# Nanobody recognition of a glutamyl-tRNA reductase dimerisation domain-containing protein

The target is a bacterial tetrapyrrole biosynthesis glutamyl-tRNA reductase dimerisation domain-containing protein.

Target sequence: MSKLFFDQLLVLDEVEGEIKKIAKTREEKEELWGLVDEMVHHRVLGCVLDKLPRENHEEFLERFHAAPQDESLLDYLKEKIGDNIDELIRQEIGDLAFELLEDIRAEKK

Starting nanobody, numbered sequentially along the chain: EVQLVESGGGVVQPGRSLRLSCAASGFYFRLSRLHWVRQAPGKGLEWIGNIRRRGRTNYNPSLKSLVTISRDDSTNTLYLQMNSLRAEDTAIYYCARSRLYYDYYGYFIDSFDYWGKGTLVTVSS

This is the structural model for those sequences.
Amino acid sequence: MSKLFFDQLLVLDEVEGEIKKIAKTREEKEELWGLVDEMVHHRVLGCVLDKLPRENHEEFLERFHAAPQDESLLDYLKEKIGDNIDELIRQEIGDLAFELLEDIRAEKK
Amino acid sequence: EVQLVESGGGVVQPGRSLRLSCAASGFYFRLSRLHWVRQAPGKGLEWIGNIRRRGRTNYNPSLKSLVTISRDDSTNTLYLQMNSLRAEDTAIYYCARSRLYYDYYGYFIDSFDYWGKGTLVTVSS
Repeated sequence: MSKLFFDQLLVLDEVEGEIKKIAKTREEKEELWGLVDEMVHHRVLGCVLDKLPRENHEEFLERFHAAPQDESLLDYLKEKIGDNIDELIRQEIGDLAFELLEDIRAEKK
Repeated sequence: EVQLVESGGGVVQPGRSLRLSCAASGFYFRLSRLHWVRQAPGKGLEWIGNIRRRGRTNYNPSLKSLVTISRDDSTNTLYLQMNSLRAEDTAIYYCARSRLYYDYYGYFIDSFDYWGKGTLVTVSS
């Protein structure tokens, strides 16, 4: 199920565990995973585009849309932003995972 | 099944305030992006604003000083507070849910997937 250039940086095991606890039907599970996937997309791309120089946005977006799973995109980002982009993405995902655990645990349906 | 039900509309005098409610069910309200949109007679839809998880809001700049959006995650209810109402605020007011869509040009766009039936507000002397 890896479909994006940053999938190997994702650690969402605890979120998956919480989803399994509260989602009673296939439809509910799909809804929660859809929301998680949307939030991961938004947070990672937001982080990348915020740090990537504006002149590089068009090329990055063209390559991303053409082949979103292409791991060379990460090499491109390291070159234009810095070698620590992996750690920045991991931090964004970690922050998001923490927020999701709180929100899912508090959710009333 | 997803439901969004607006209430609190009616006839109100100019200069008064009004609070609209939107009762939500059938989805994970706390995690969802929610919007208020209105449609005046004979006009197109006008976006008022949204509220996202953790209470973050964004408003139509032309309405920002007149409206406040809030949410109560314990009762799955979305609110719209409108102040200093004018005749041009006469409209059907809708609540709506969206999902974020990342477009080809690098913009994040809300894609509205569920709408309420609306509640009519008439501002009249």

All structures and binding outcomes here are computed predictions, not measurements.

## R54G

R54G is flagged for a predicted loss of affinity. In the starting binder, R54 of CDR2 forms salt bridges with target E102 and D103 and hydrogen-bonds to the backbone of E99. Glycine has no side chain to offer this acidic patch, and the mutant cannot be placed reliably.

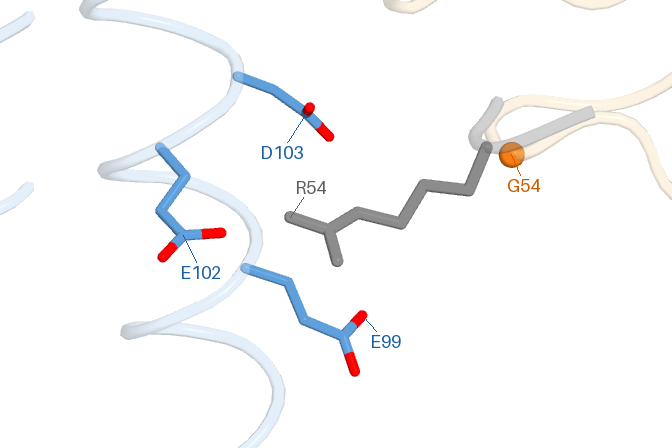
R54G beside target E99, E102 and D103, with the old side chain gray, the new residue orange and target residues blue. Throughout, dashed lines are the polar contacts of just the one model drawn; some don't hold up in repeat predictions, and the text doesn't count them.

## R30W+F108K

The R30W+F108K mutant is predicted to lose a great deal of affinity. Binder R30 in CDR1 lies against target D103 and A106, while F108 in CDR3 meets target H42 and L45. Removing a charge near acids and adding one beside a leucine could both hurt, but no dependable structure emerges and the effects cannot be separated.

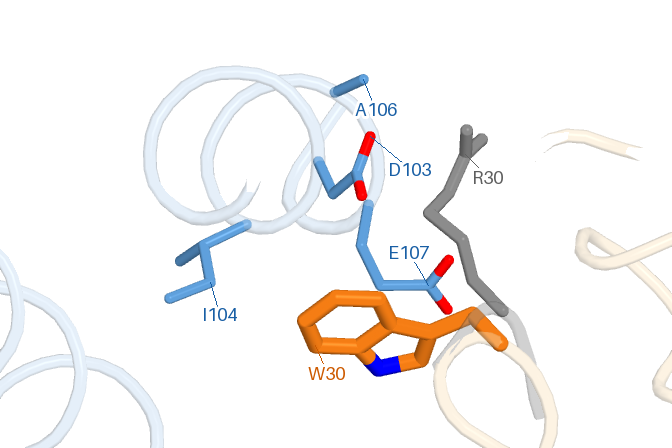
R30W near target D103, A106 and E107.

## R54H

Judged against the current lead, R54H has a looser predicted hold. Histidine touches and hydrogen-bonds to target D103 but gives up arginine's salt bridges and its contact with target E99. A shorter, mostly neutral side chain seems insufficient here.

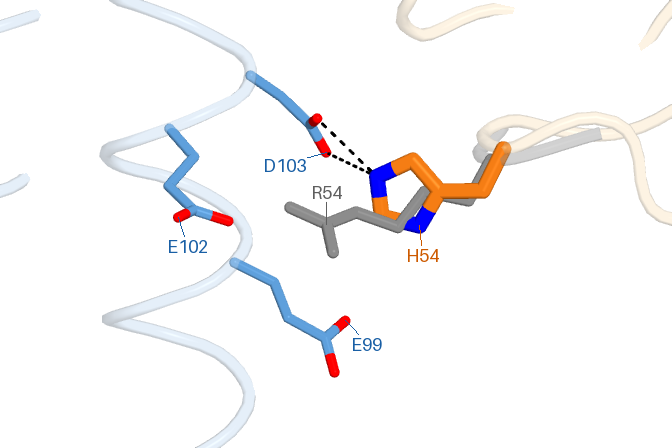
R54H with target E99, E102 and D103.

## R30H+R99Y

According to the prediction, R30H+R99Y makes the binder much worse at holding the target. Besides altering CDR1, it removes a CDR3 arginine that pairs with target E38, rests on L35 and bonds to the G34 backbone. The bound arrangement is uncertain; lost charge at either position may contribute.

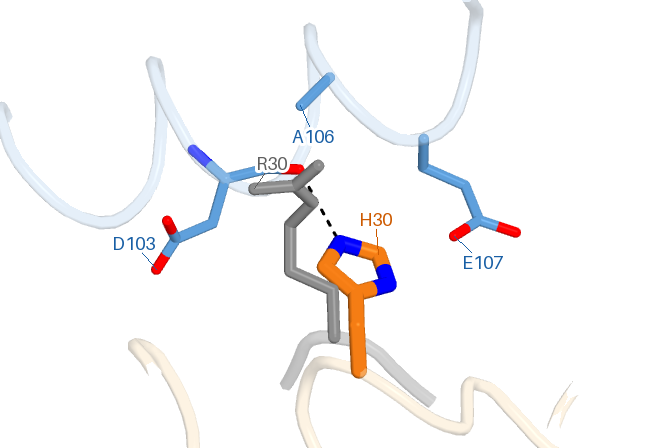
R30H beside target D103, A106 and E107.

## R99E

Following R99E, the complex is predicted to be less stable. Glutamate only grazes target E38, and arginine's salt bridge, backbone hydrogen bond and packing disappear. Putting an acid beside an acid probably turns attraction into repulsion.

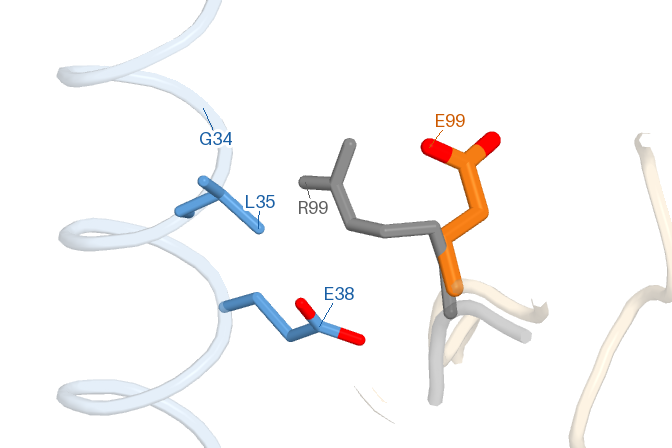
R99E near target G34, L35 and E38.

## R54V

In predicted binding, R54V is inferior to the current lead, and no trustworthy pose results. Valine, like glycine and histidine, lacks arginine's reach and reliable positive charge, which suggests that the patch around target E102 and D103 rewards those features.

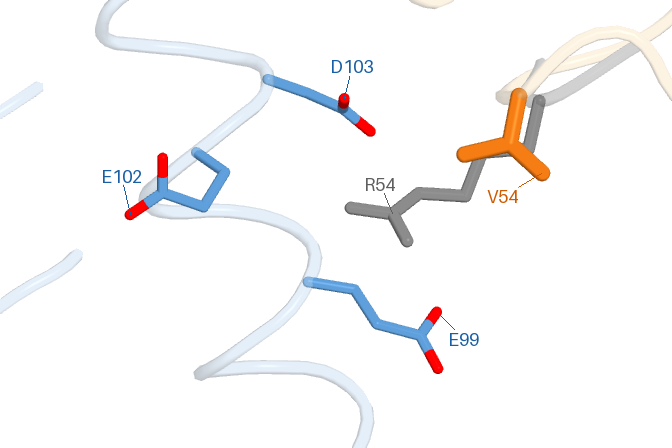
R54V with target E99, E102 and D103.

## G26A+L31Y

G26A+L31Y is flagged for a large predicted affinity loss. In CDR1, G26 merely brushes target K109, whereas L31 sits against target L35, M39 and D103. Tyrosine's hydroxyl may suit this partly nonpolar site poorly, but the mutant's placement is uncertain and neither change is tested alone.

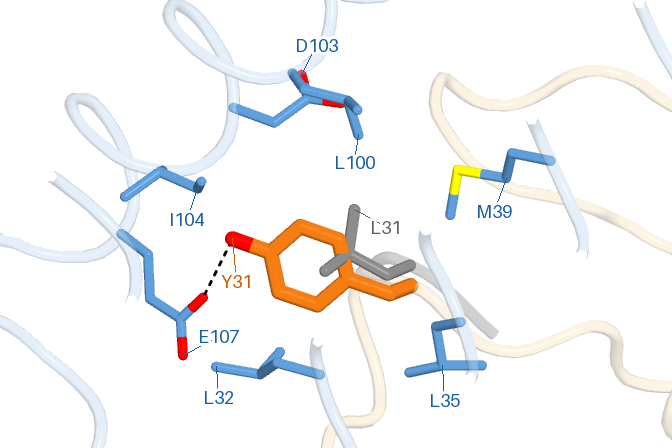
L31Y among target L32, L35, M39, L100, D103 and I104.

## Y104S

The Y104S mutant roughly keeps its predicted affinity and is not adopted. The CDR3 tyrosine leans on target H65, which serine scarcely reaches, and binder Y102 loses contact with target L49. These contacts appear dispensable.

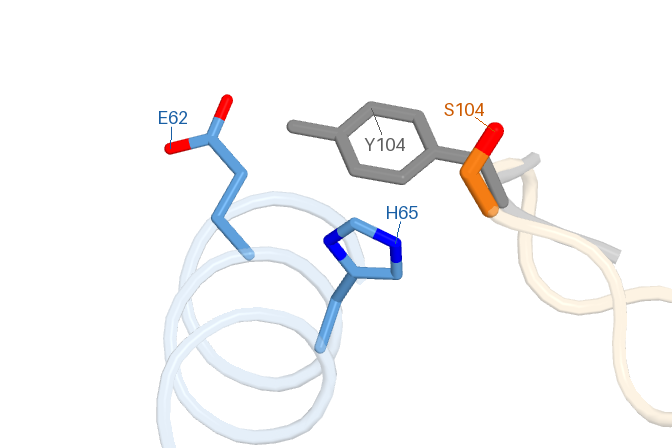
Y104S near target E62 and H65.

## Y28F

Compared with the current lead, Y28F has a firmer modelled hold, and it becomes the lead. This CDR1 ring keeps its contacts with target E28, E31, L32 and E107, along with the backbone bond to E31, and trades K109 for I22. Binder R30 also gains packing against target E107. Dropping the hydroxyl plausibly suits the ring's nonpolar neighbours.

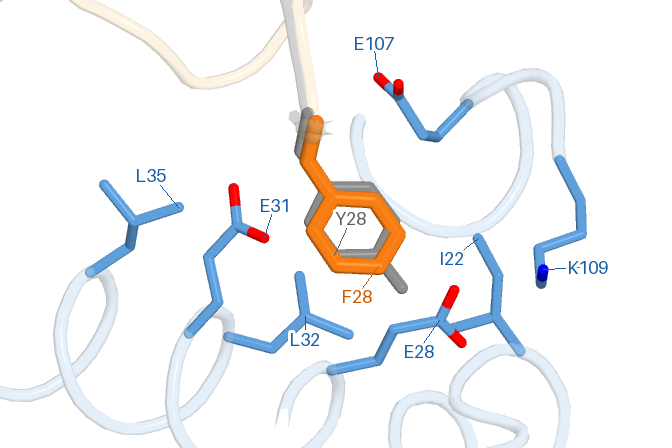
Y28F among target I22, E28, E31, L32, E107 and K109.

## L100Y

The prediction makes L100Y no better or worse at holding the target, so the lead stands. In CDR3, both residues touch target E38 and H42 and make a backbone bond to E38. Binder R33 and R99 gain salt bridges to target E38 and E31, respectively, perhaps offset by lost CDR3 contacts with target L45 and H65.

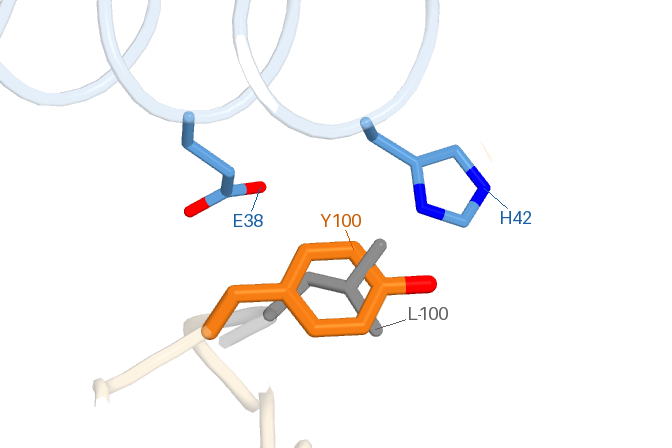
L100Y beside target E38 and H42.

## R53Y

After R53Y, the modelled complex is less stable. The CDR2 arginine pairs with target E99 and D103, although it lies near the like-charged R43. Tyrosine keeps contact with target M39 and hydrogen-bonds to D103 and the E99 and L100 backbones. This apparently fails to repay the lost salt bridges and the reduced packing of binder F28 and R30.

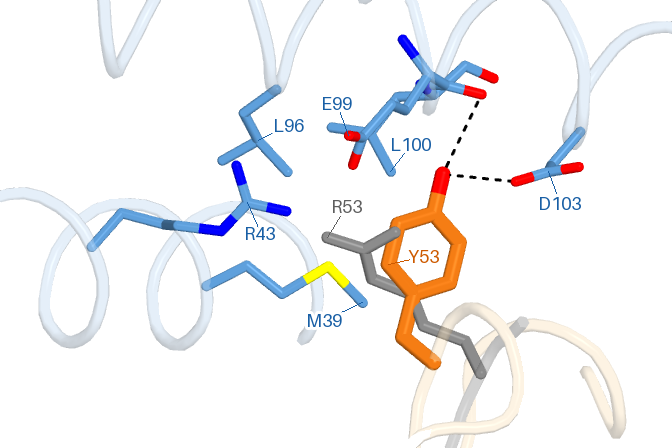
R53Y among target M39, R43, E99, L100 and D103.

## L31F

For binding, L31F is expected to be on par with the current lead, and it is not kept. The ring reaches target L32 and I104 but leaves L35 and M39. Binder F28 loses target I22, while binder R30 exchanges its contacts with target E107 for a salt bridge. The gains and losses seem to cancel.

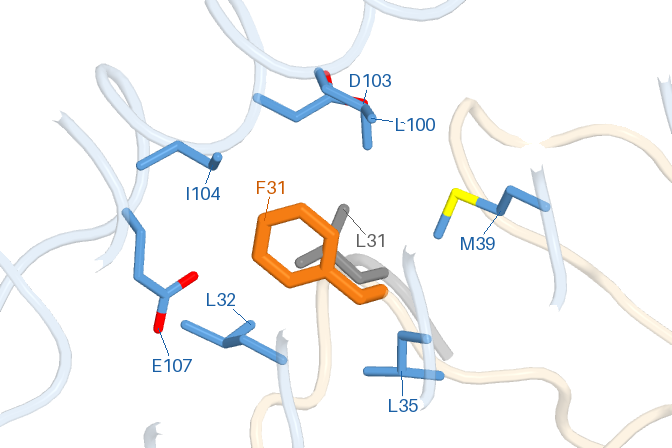
L31F among target L32, L35, M39, D103 and I104.

## R53Y+L100G

R53Y+L100G is flagged for a predicted affinity gain, and both changes join Y28F in the lead. Binder Y53 makes the same hydrogen bonds as before, while G100 nearly lets go of target E38. Binder R33 and R99 gain salt bridges to target E38 and E31, and binder Y105 gains a backbone bond to target H65.

Since R53Y alone is unfavorable, glycine may let CDR3 settle in a way that accommodates it. However, L100G is never tested alone, and the same salt bridges arise with L100Y without a net benefit.

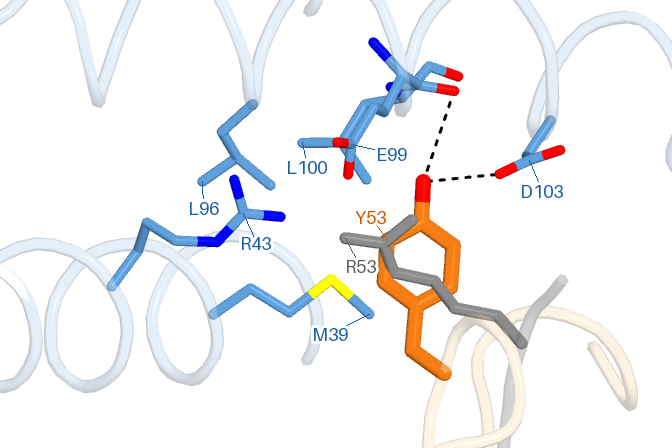
R53Y in the double mutant, with target M39, E99, L100 and D103.

## R33Q+G106I

The R33Q+G106I mutant retains about the same predicted affinity and is set aside. Glutamine in CDR1 loses the salt bridge to target E38, and isoleucine in CDR3 loses glycine's faint contacts with target F64, H65 and P68. The binder shifts, adding packing against target L35, R43 and L96 that may compensate.

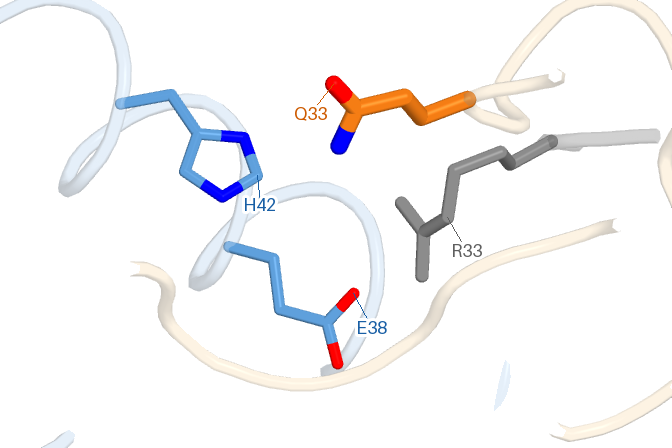
R33Q near target E38 and H42.

## R30E+R56H

Against the current lead, the computed hold of R30E+R56H is looser. Binder E30 brings negative charge close to target D103, and CDR1 loses backbone bonds to target E107 and E31. Binder position 56 makes no lasting contact before or after, so the charge reversal is the likelier cause, though it is not isolated.

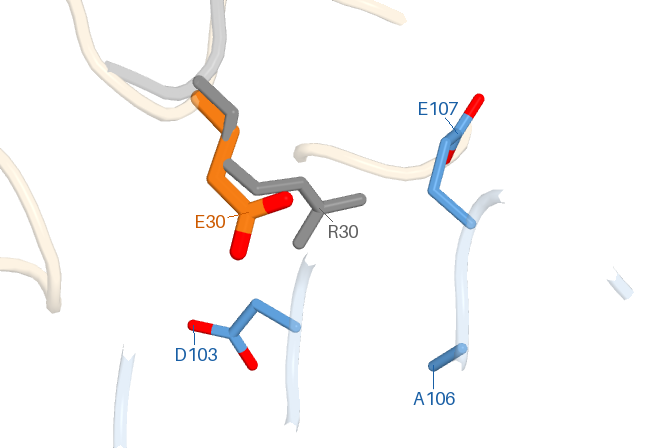
R30E beside target D103, A106 and E107.

## L31F with R53Y+L100G in place

According to the prediction, L31F now makes the binder better at holding the target, and it is carried forward. In this background, leucine touches only target L35 and M39, whereas phenylalanine spans L32, M39, L100, D103 and I104. The same change is neutral before R53Y+L100G, suggesting that the pair lets the larger ring seat more fully.

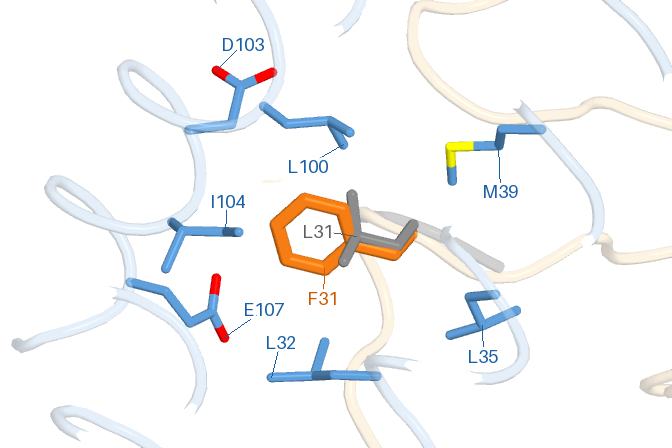
L31F among target L32, M39, L100, D103 and I104.

## R52Y

Following R52Y, the complex is predicted to be about equally stable, and the lead is unchanged. This CDR2 arginine only skims target H42, and tyrosine finds no steady partner. Unlike binder R54, it apparently contributes little.

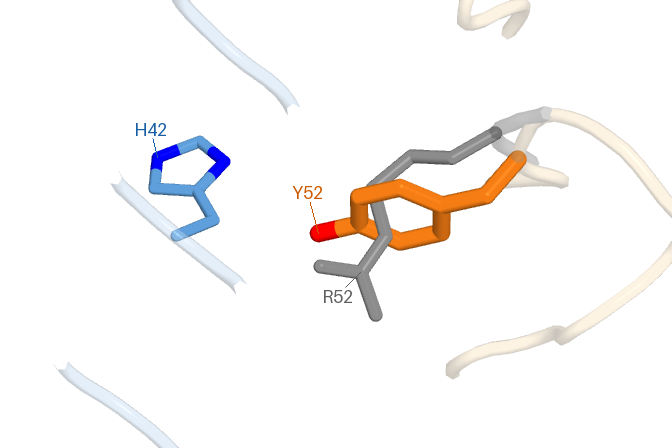
R52Y near target H42.

## L34M

In expected binding, L34M is level with the current lead and is not retained. Neither side chain at this CDR1 position engages the target consistently, which fits the neutral result.

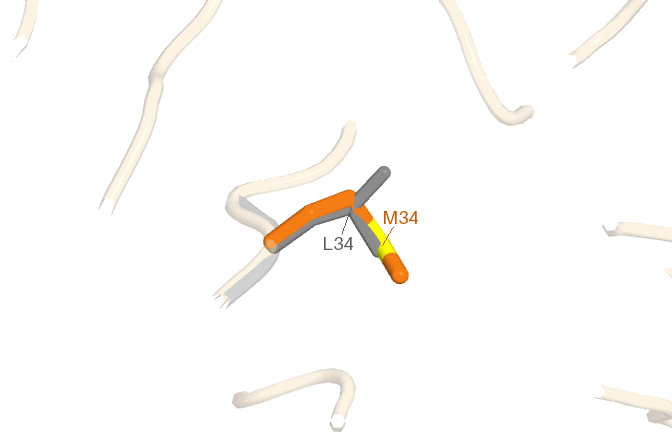
L34M, with no target residue close enough to be drawn.

## Y28F+L31F+R53Y+L100G

The best design overall carries Y28F+L31F+R53Y+L100G. It is predicted to bind far better than the starting nanobody, and its interface is modelled with confidence.

Final sequence: EVQLVESGGGVVQPGRSLRLSCAASGFFFRFSRLHWVRQAPGKGLEWIGNIRYRGRTNYNPSLKSLVTISRDDSTNTLYLQMNSLRAEDTAIYYCARSRGYYDYYGYFIDSFDYWGKGTLVTVSS

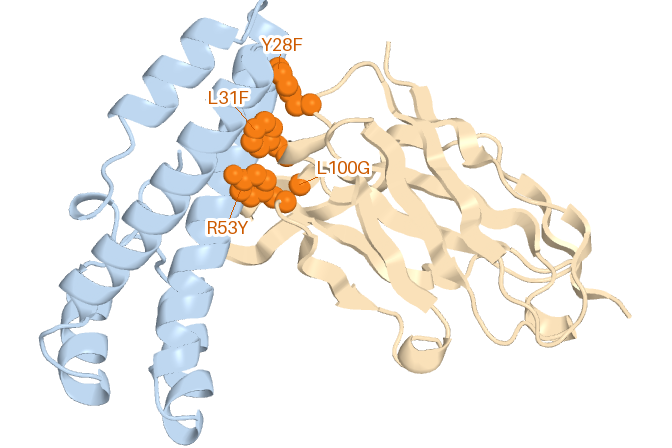
The final complex, with the target pale blue, the binder pale orange and the changed side chains as orange spheres.

## What this target wants from a binder

The predictions favor nonpolar rings in CDR1 against the target's helices: F28 beside target L32, and F31 across target L32, M39, L100 and I104. Binder Y53 adds packing and hydrogen bonds nearby. Context matters, because Y53 is favored only alongside binder G100, and F31 only once both are present.

They also favor arginines facing acids. In the final model, binder R54 pairs with target E102 and D103, binder R99 with target E31, and binder R30 with target D103 and E107. Single changes support keeping R54 and R99, while the case for R30 rests on double mutants.

The predictions argue against short or neutral residues at binder position 54 and against acids at 99 and probably 30. Y31 and K108 are suspect, though each appears only with another change. Binder positions 34, 52 and 104 tolerate the substitutions tried, with no predicted gain.